# A minibinder against a Type VII secretion system-associated protein

The target is a Type VII secretion system-associated protein from Pseudonocardiaceae.

Target sequence: MTTESADRKPVENVELPAGPGDPGEPQRLVLDDHWVFMIDPAWAPGSDDAQPPVEAVVGGWYIGQDGETGMFQPNPDYQPSEPGLPTDPVDAAVQLMVRGDGDGDELLKTLHQVVLGVALDEEGNPVVAPAPDGVPSVLVTTAPAHREQVNAPDWAEVTLRELAEALPDEGIDVLLNPGAPASIRLLATVVKQPARGPVEQTTSAQ

Starting binder: MSKNIIYLQRKGDILKLRLFRYNEDGSKLIDKKEIEIDLKEDENIEEVELDGDKYLIRVFKYGAKIKKLKR

In silico complex, binder last:
């Protein structure tokens, strides 16, 4: 089920003059809205025209008329067909990072697209526990399926921006998907980096 | 009127995108395209045509953005 939550601009051209740094002309930003669905890697279509069954759909993104990608919307009925298959786009990206094939900038972009779970204690405060390397960290999951590995009485659902705003500037990092084979610790400084749209990737300022 | 759906599926180091264009009520597939991306590259930008409409697709390791070029 899809909720209507896509950001859209009622009036174009405020932020997008046809400047030298723009990756495209303003007219290229006028799109029909559509969906992108992430499909279980083990599923094989029976024909070139075959639609994936709902059981193979991990979830999807809605892309609005302005070309902006909405939040990843997980399929609540999805069960990975094999152990270890990704539960969401961030889990997939973390799996690449763990095997040495990842890209930190891409992981950060992907993190902005997923609703994160933050483990809370009985008083409603984020649980802080040592990561495997001993660094104090808040415990964060990229999908509800990962919560089974974390003994916490409650959870908050947040965006990466909200997490970054709540996190102290130093001393407490973020542990993604504790207990999963693909689990990483993100530095607080990385989590707090400002997000950029598709026009700018990372800071390349002088 | 018509609907575009992209199915994104990772198989090993290859990211497969299947772009399907359906009629207005979603009952009939009227065009399709397949794109394979080697995940060893960081980004890929492809131009595709679906039923006369042109699209620019920017593909990431586990994500995609599609932009329709103005008709």
């Amino acid at each position: 089920m899809t909720t209507e939550s896509a950001d859209r601009k009622p009036v174009e051209n405020v932020e997008l003059p046809a400047g030298p740094g723009d990756p495209g002309e303003p007219q290229r930003l006028v799109l029909d809205d559509h969906w992108v669905f992430m499909i279980d890697p083990a599923w094989a279509p029976g024909s070139d025209d075959a639609q994936p069954p709902v059981e193979a759909v991990v979830g999807g993104w809605y892309i609005g008329q302005d070309g902006e990608t909405g939040m990843f919307q997980p399929n609540p009925d999805y069960q990975p067909s094999e152990p270890g298959l990704p539960t969401d786009p961030v889990d997939a990206a973390v799996q690449l990072m763990v095997r040495g094939d990842g890209d930190g900038d891409e992981l950060l972009k992907t993190l902005h697209q997923v609703v994160l779970g933050v483990a809370l204690d009985e008083e409603g405060n984020p649980v802080v526990a040592p990561a495997p390397d001993g660094v104090p960290s808040v415990l964060v999951t990229t999908a509800p399926a990962h919560r089974e590995q974390v003994n916490a009485p409650d959870w908050a659902e947040v965006t990466l921006r909200e997490l970054a705003e709540a996190l102290p500037d130093e001393g407490i990092d973020v542990l993604l998907n504790p207990g999963a084979p693909a689990s990483i610790r993100l530095l607080a400084t990385v989590v707090k980096q400002p997000a950029r749209g598709p026009v700018e990737q990372t800071t390349s300022a002088q | 009127m018509s609907k575009n759906i992209i199915y994104l599926q990772r198989k090993g180091d290859i990211l497969k995108l299947r772009l399907f264009r359906y009629n207005e009520d979603g009952s009939k597939l009227i065009d399709k395209k397949e794109i394979e991306i080697d995940l060893k590259e960081d980004e890929n930008i492809e131009e595709v045509e679906l039923d006369g409409d042109k699209y620019l697709i920017r593909v990431f390791k586990y994500g995609a953005k599609i932009k329709k070029l103005k008709r």

All structures and outcomes here come from computational prediction, not from an assay.

## The first strand and the C-terminal end

Relative to the starting design, which serves as the template, Y7I/R71M is predicted to make a far poorer binder. In the template, binder Y7 lies against target F37, I39 and P52, while R71 has no lasting contact. The variant cannot be placed reliably on the target. Isoleucine may be too short to fill the ring's place, though the two edits are not separated.

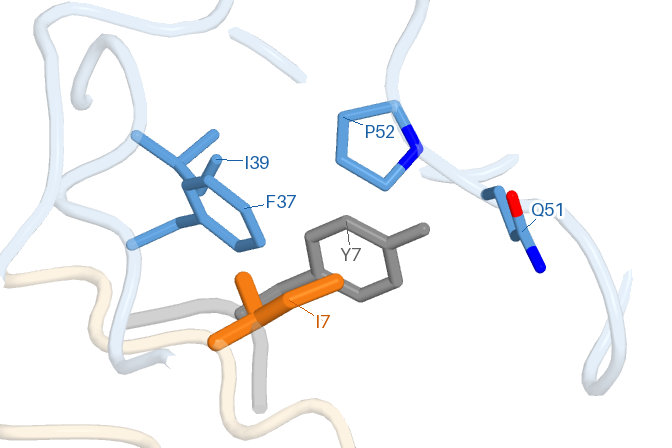
Y7I near target F37, I39, Q51 and P52, with the old side chain gray, the new one orange and target residues blue. Only one of the repeated predictions is pictured each time, with dashes for its possible hydrogen bonds; some don't hold up in repeat predictions, and the text doesn't count them.

With Y7I/K67R introduced, predicted affinity falls sharply. Binder K67 originally rests on target L29 and L31, and again no reliable binding mode emerges. Y7I is common to both variants, which makes the lost aromatic ring the likelier cause.

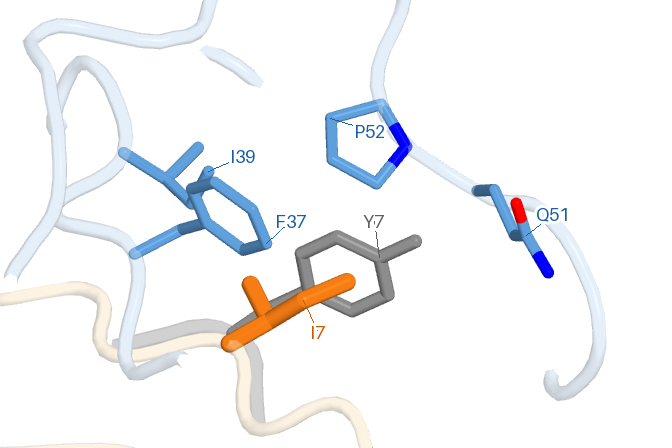
Y7I beside target F37, I39, Q51 and P52.

## The helix-facing loop and the strand after it

With Y62N/K65R installed, the design is expected to be a superior binder, and it becomes the template. Binder Y62 sat against target M38 and A92. In a shifted pose, N62 touches target P86 and A92 and hydrogen-bonds to Q95. Binder K65 only grazed the target, whereas R65 forms a salt bridge with target E106 and a hydrogen bond to T110. These polar contacts plausibly outweigh the lost salt bridge between binder D13 and target R99, but neither edit can be credited alone.

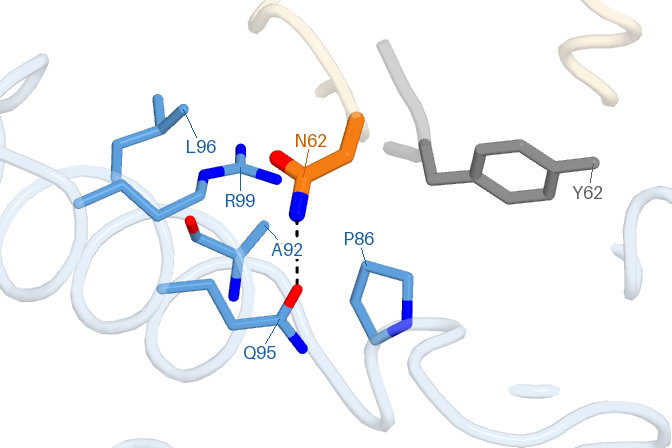
Y62N, with the old binder laid onto the new pose, near target P86, A92, Q95, L96 and R99.

Compared with the new template, K68R gives a poorer predicted binder. Binder K68 leans on target I63 and makes a backbone hydrogen bond to T69. R68 merely brushes that area, and binder N4 and I6 lose hold of target H34. The broad, charged guanidinium group seems a poor fit here.

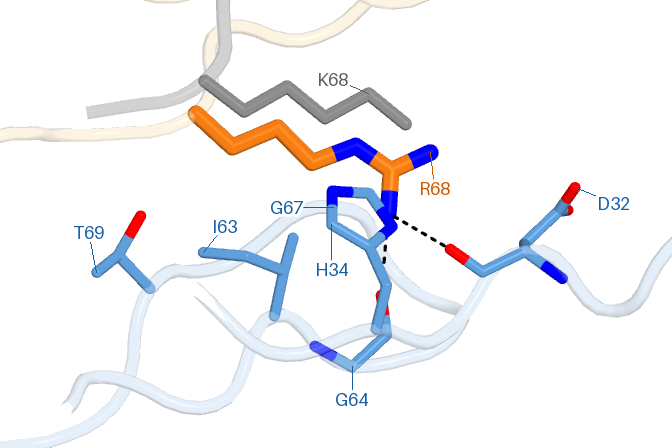
K68R among target D32, H34, I63, G67 and T69.

## Outer loops and the paired strand

G26D lowers the computed affinity steeply. Binder G26 has no stable contact, and D26 only skims target Q51 as the pose moves and binder Y7 leaves that residue. The contacts explain little. The loop may need glycine's flexibility, or an added negative charge may be unwelcome on this acidic target.

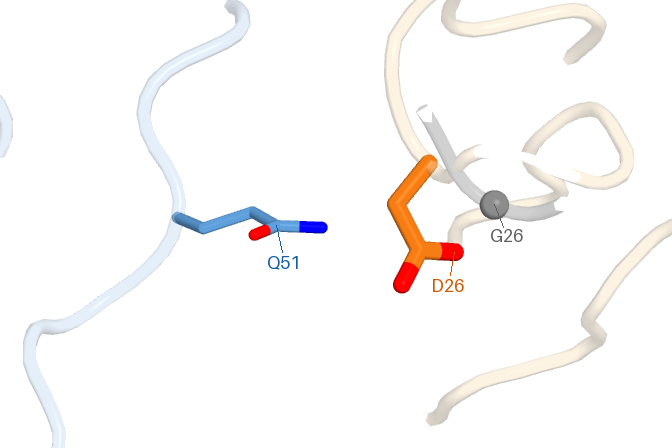
G26D near target Q51, with the old binder laid onto the new pose.

With L8Q/A64N installed, the design is predicted to be an equivalent binder, and the template stays. Binder Q8 keeps the backbone hydrogen bonds of L8 to target F37 and I39, which pair the two proteins' strands, and also touches V36. Binder N64 reaches target W61, P89 and T110 and hydrogen-bonds to T110, where alanine hardly made contact. Losses elsewhere, including the bond from binder Y55 to target H34, may cancel the gain.

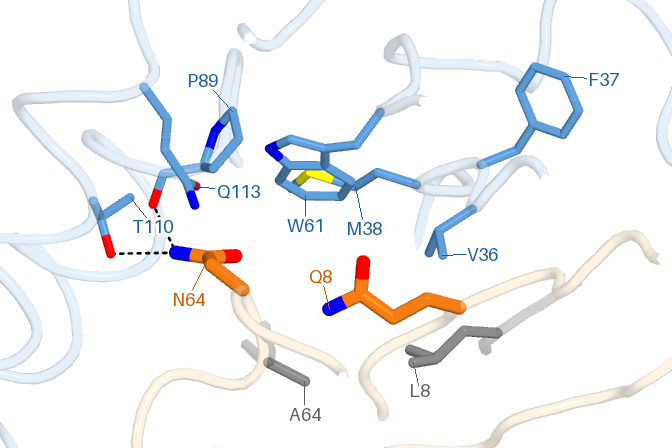
L8Q/A64N with target V36, F37, M38, W61, P89 and T110.

Relative to the template, G26D/L39E makes a much poorer binder in the model. Neither binder position contacts the target steadily before or after, so direct contacts do not explain the drop. G26D was already very costly alone, leaving the effect of L39E unknown.

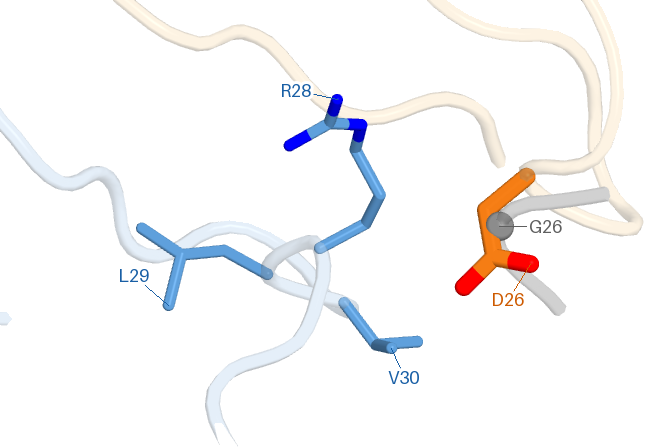
G26D shown with target R28, L29 and V30.

With I5S introduced, predicted affinity drops a long way. Binder I5 lies against target F37, while S5 makes no lasting contact and the pose shifts. A small polar side chain probably cannot cover the aromatic ring as isoleucine does.

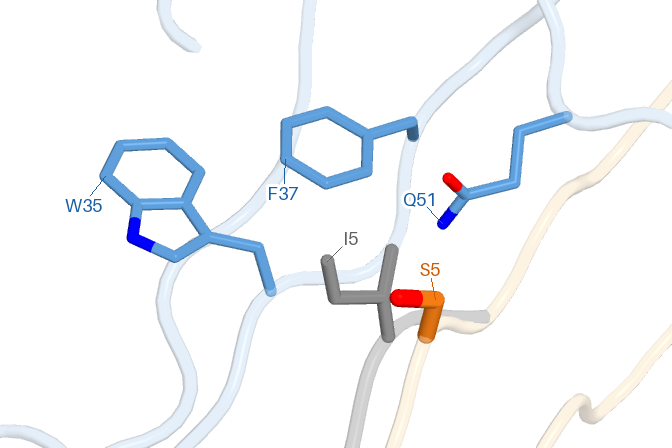
I5S near target W35, F37 and Q51.

## Side chains across the binder's sheet

Y55L is expected to give an inferior binder. Binder Y55 hydrogen-bonds to target H34. Leucine has no hydroxyl to do so and only grazes target V36 and I63, in a different pose. The tyrosine's bond may help set how the binder sits.

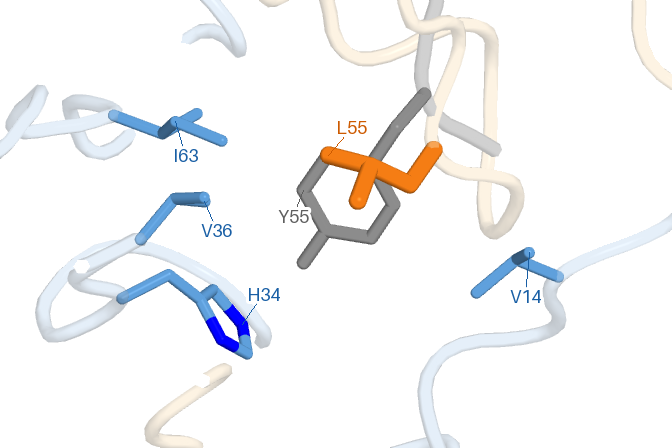
Y55L near target V14, H34, V36 and I63.

Against the template, K11M/R18Y yields a binder of about equal predicted strength and is not kept. Binder M11 still touches target P41 but loses the hydrogen bond from K11 to the target W43 backbone. Binder Y18 trades the bonds from R18 to the backbone of target D48 and A50 for contact with W43 and P45. Nonpolar contact seems to make up for the polar bonds along this target loop.

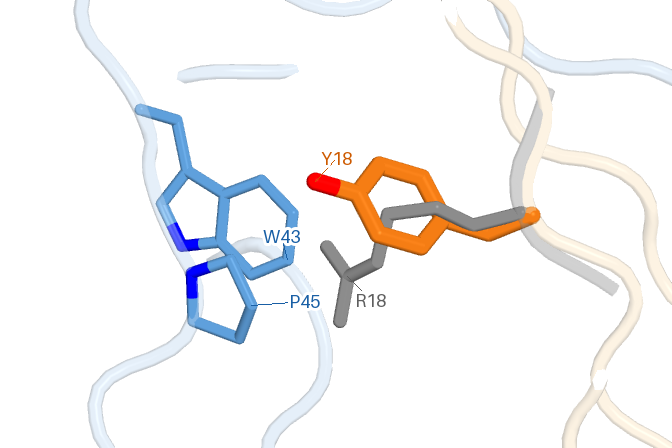
R18Y beside target W43 and P45, with the old binder laid onto the new pose.

With L8G/Y55F introduced, computed affinity falls heavily. Binder L8 had paired its backbone with target F37 and I39, and binder Y55 had bonded to target H34, but the variant has no dependable placement. Glycine may loosen the strand, and phenylalanine lacks the hydroxyl. Either could be responsible.

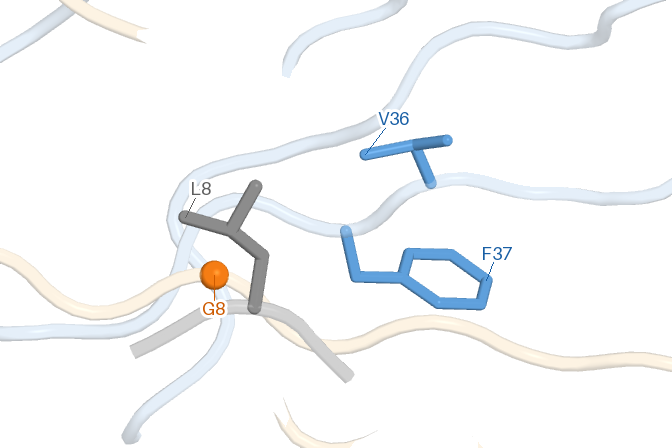
L8G next to target V36 and F37.

With L8I/N62L installed, the design is modelled as an inferior binder. Binder I8 preserves the strand pairing and touches target V36. Binder L62 meets target P89, A92, A93 and T110 but gives up the hydrogen bond from N62 to target Q95, and the shift pulls binder N4 and I6 off target H34. Added hydrophobic contact apparently does not compensate, though the loss cannot be assigned to one edit.

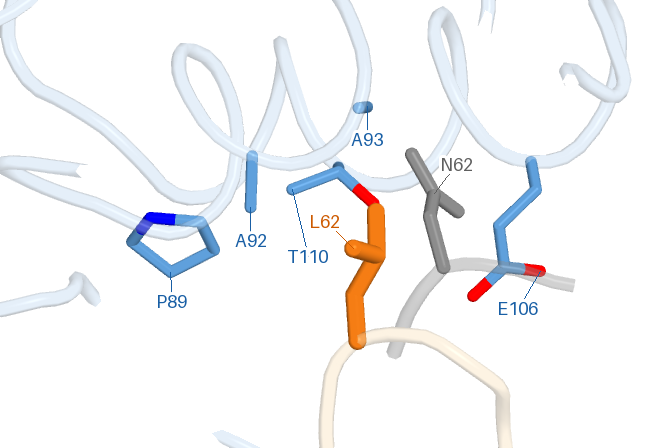
N62L, with the old binder laid onto the new pose, near target P89, A92, A93, E106 and T110.

Relative to the template, Q9L/D53R is predicted to bind far more weakly. Binder Q9 rests on target I39 and hydrogen-bonds to the backbone of D40 and W43, while binder D53 has no regular contact. The variant finds no convincing position. Leucine cannot make those bonds, which is the more obvious explanation, but the charge reversal at 53 may also matter.

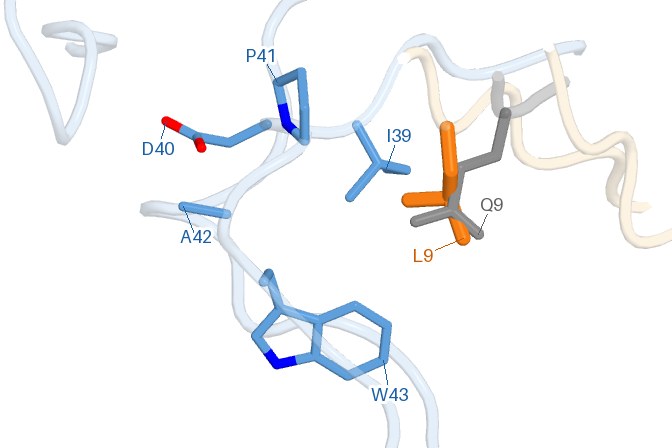
Q9L beside target I39, D40, P41, A42 and W43.

## The C-terminal strand and the helix-facing loop

With K68L introduced, predicted affinity rises greatly, and this variant becomes the template. Binder K68 contacted target I63 and T69. L68 instead settles against target H34 and G67 and forms a backbone hydrogen bond with G67. As the pose adjusts, binder S2 and N4 gain backbone bonds to target D33. Given the result with arginine, this site seems to prefer a compact nonpolar side chain to a long charged one.

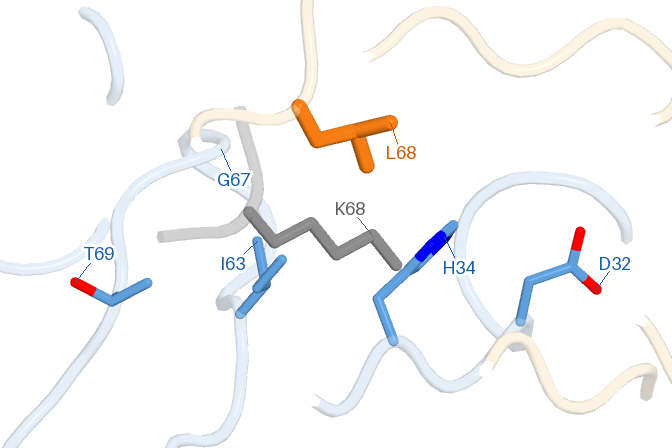
K68L among target D32, H34, I63, G67 and T69.

R10K/R65K is expected to leave a far inferior binder. Binder R10 lay against target L96, and binder R65 made a salt bridge with target E106 and touched K109. Both lysines make only glancing contact, and binder S2 loses its backbone bonds. Charge is unchanged, so arginine's reach and hydrogen-bonding geometry probably matter at one or both sites.

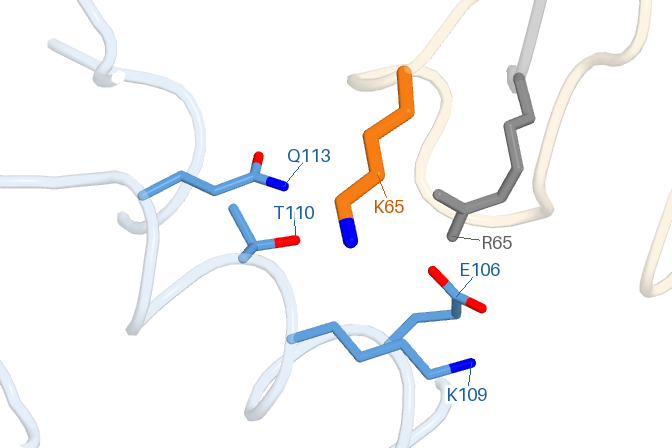
R65K, with the old binder laid onto the new pose, near target E106, K109, T110 and Q113.

Relative to the template that now carries L68, L8Q/A64N makes a better predicted binder and is carried forward. Binder Q8 keeps the strand pairing but loses leucine's contact with target V36. Binder A64 had no steady contact, whereas N64 fits against target W61, P89 and T110 and hydrogen-bonds to T110 and the P89 backbone. The contacts point to N64, although it is never tested alone. The same pair was neutral before K68L, so its value appears to depend on the rest of the design.

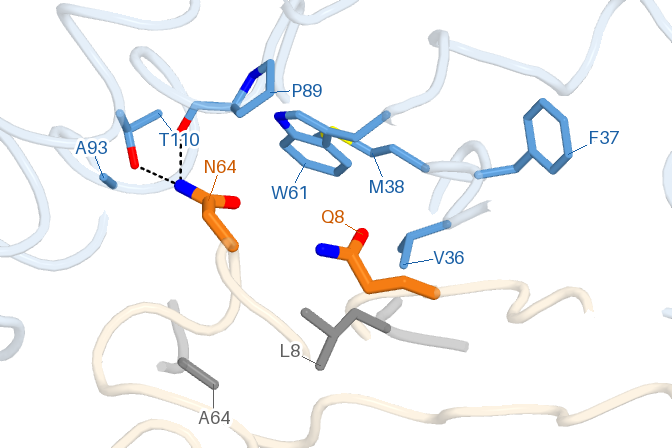
L8Q/A64N with target V36, F37, M38, W61, P89, A93 and T110.

## The whole interface

The best design carries L8Q/Y62N/A64N/K65R/K68L. It is predicted to bind far better than the start, with a confidently modelled interface.

Final binder: MSKNIIYQQRKGDILKLRLFRYNEDGSKLIDKKEIEIDLKEDENIEEVELDGDKYLIRVFKNGNRIKLLKR

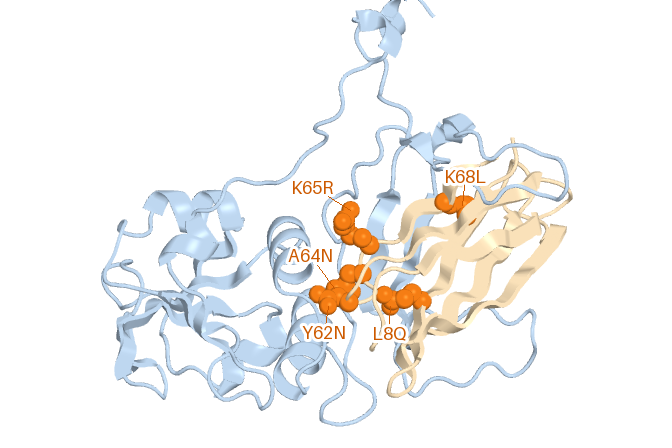
The final complex, with the target pale blue, the binder pale orange and side chains that differ from the start as orange spheres.

The predictions favor a binder strand whose positions 6 and 8 pair with the backbone of target W35, F37 and I39. Binder position 5 wants a hydrophobic side chain against target F37. An aromatic ring at 7 and a glutamine at 9, bonding to the target's D40 and W43 backbone, also appear important. Position 8 accepts leucine or glutamine.

Facing the target's helices, the favored binder residues are asparagines at 62 and 64, both able to hydrogen-bond, and arginine at 65 for target E106, with arginine retained at 10. Near target H34, the models prefer leucine at binder position 68 and tyrosine at 55.

The predictions argue against serine at binder position 5, aspartate at 26, leucine at 55 and lysine or arginine at 68. On the less direct evidence of paired edits, they also disfavor isoleucine at 7, glycine at 8, leucine at 9 or 62, and lysines in place of R10 and R65.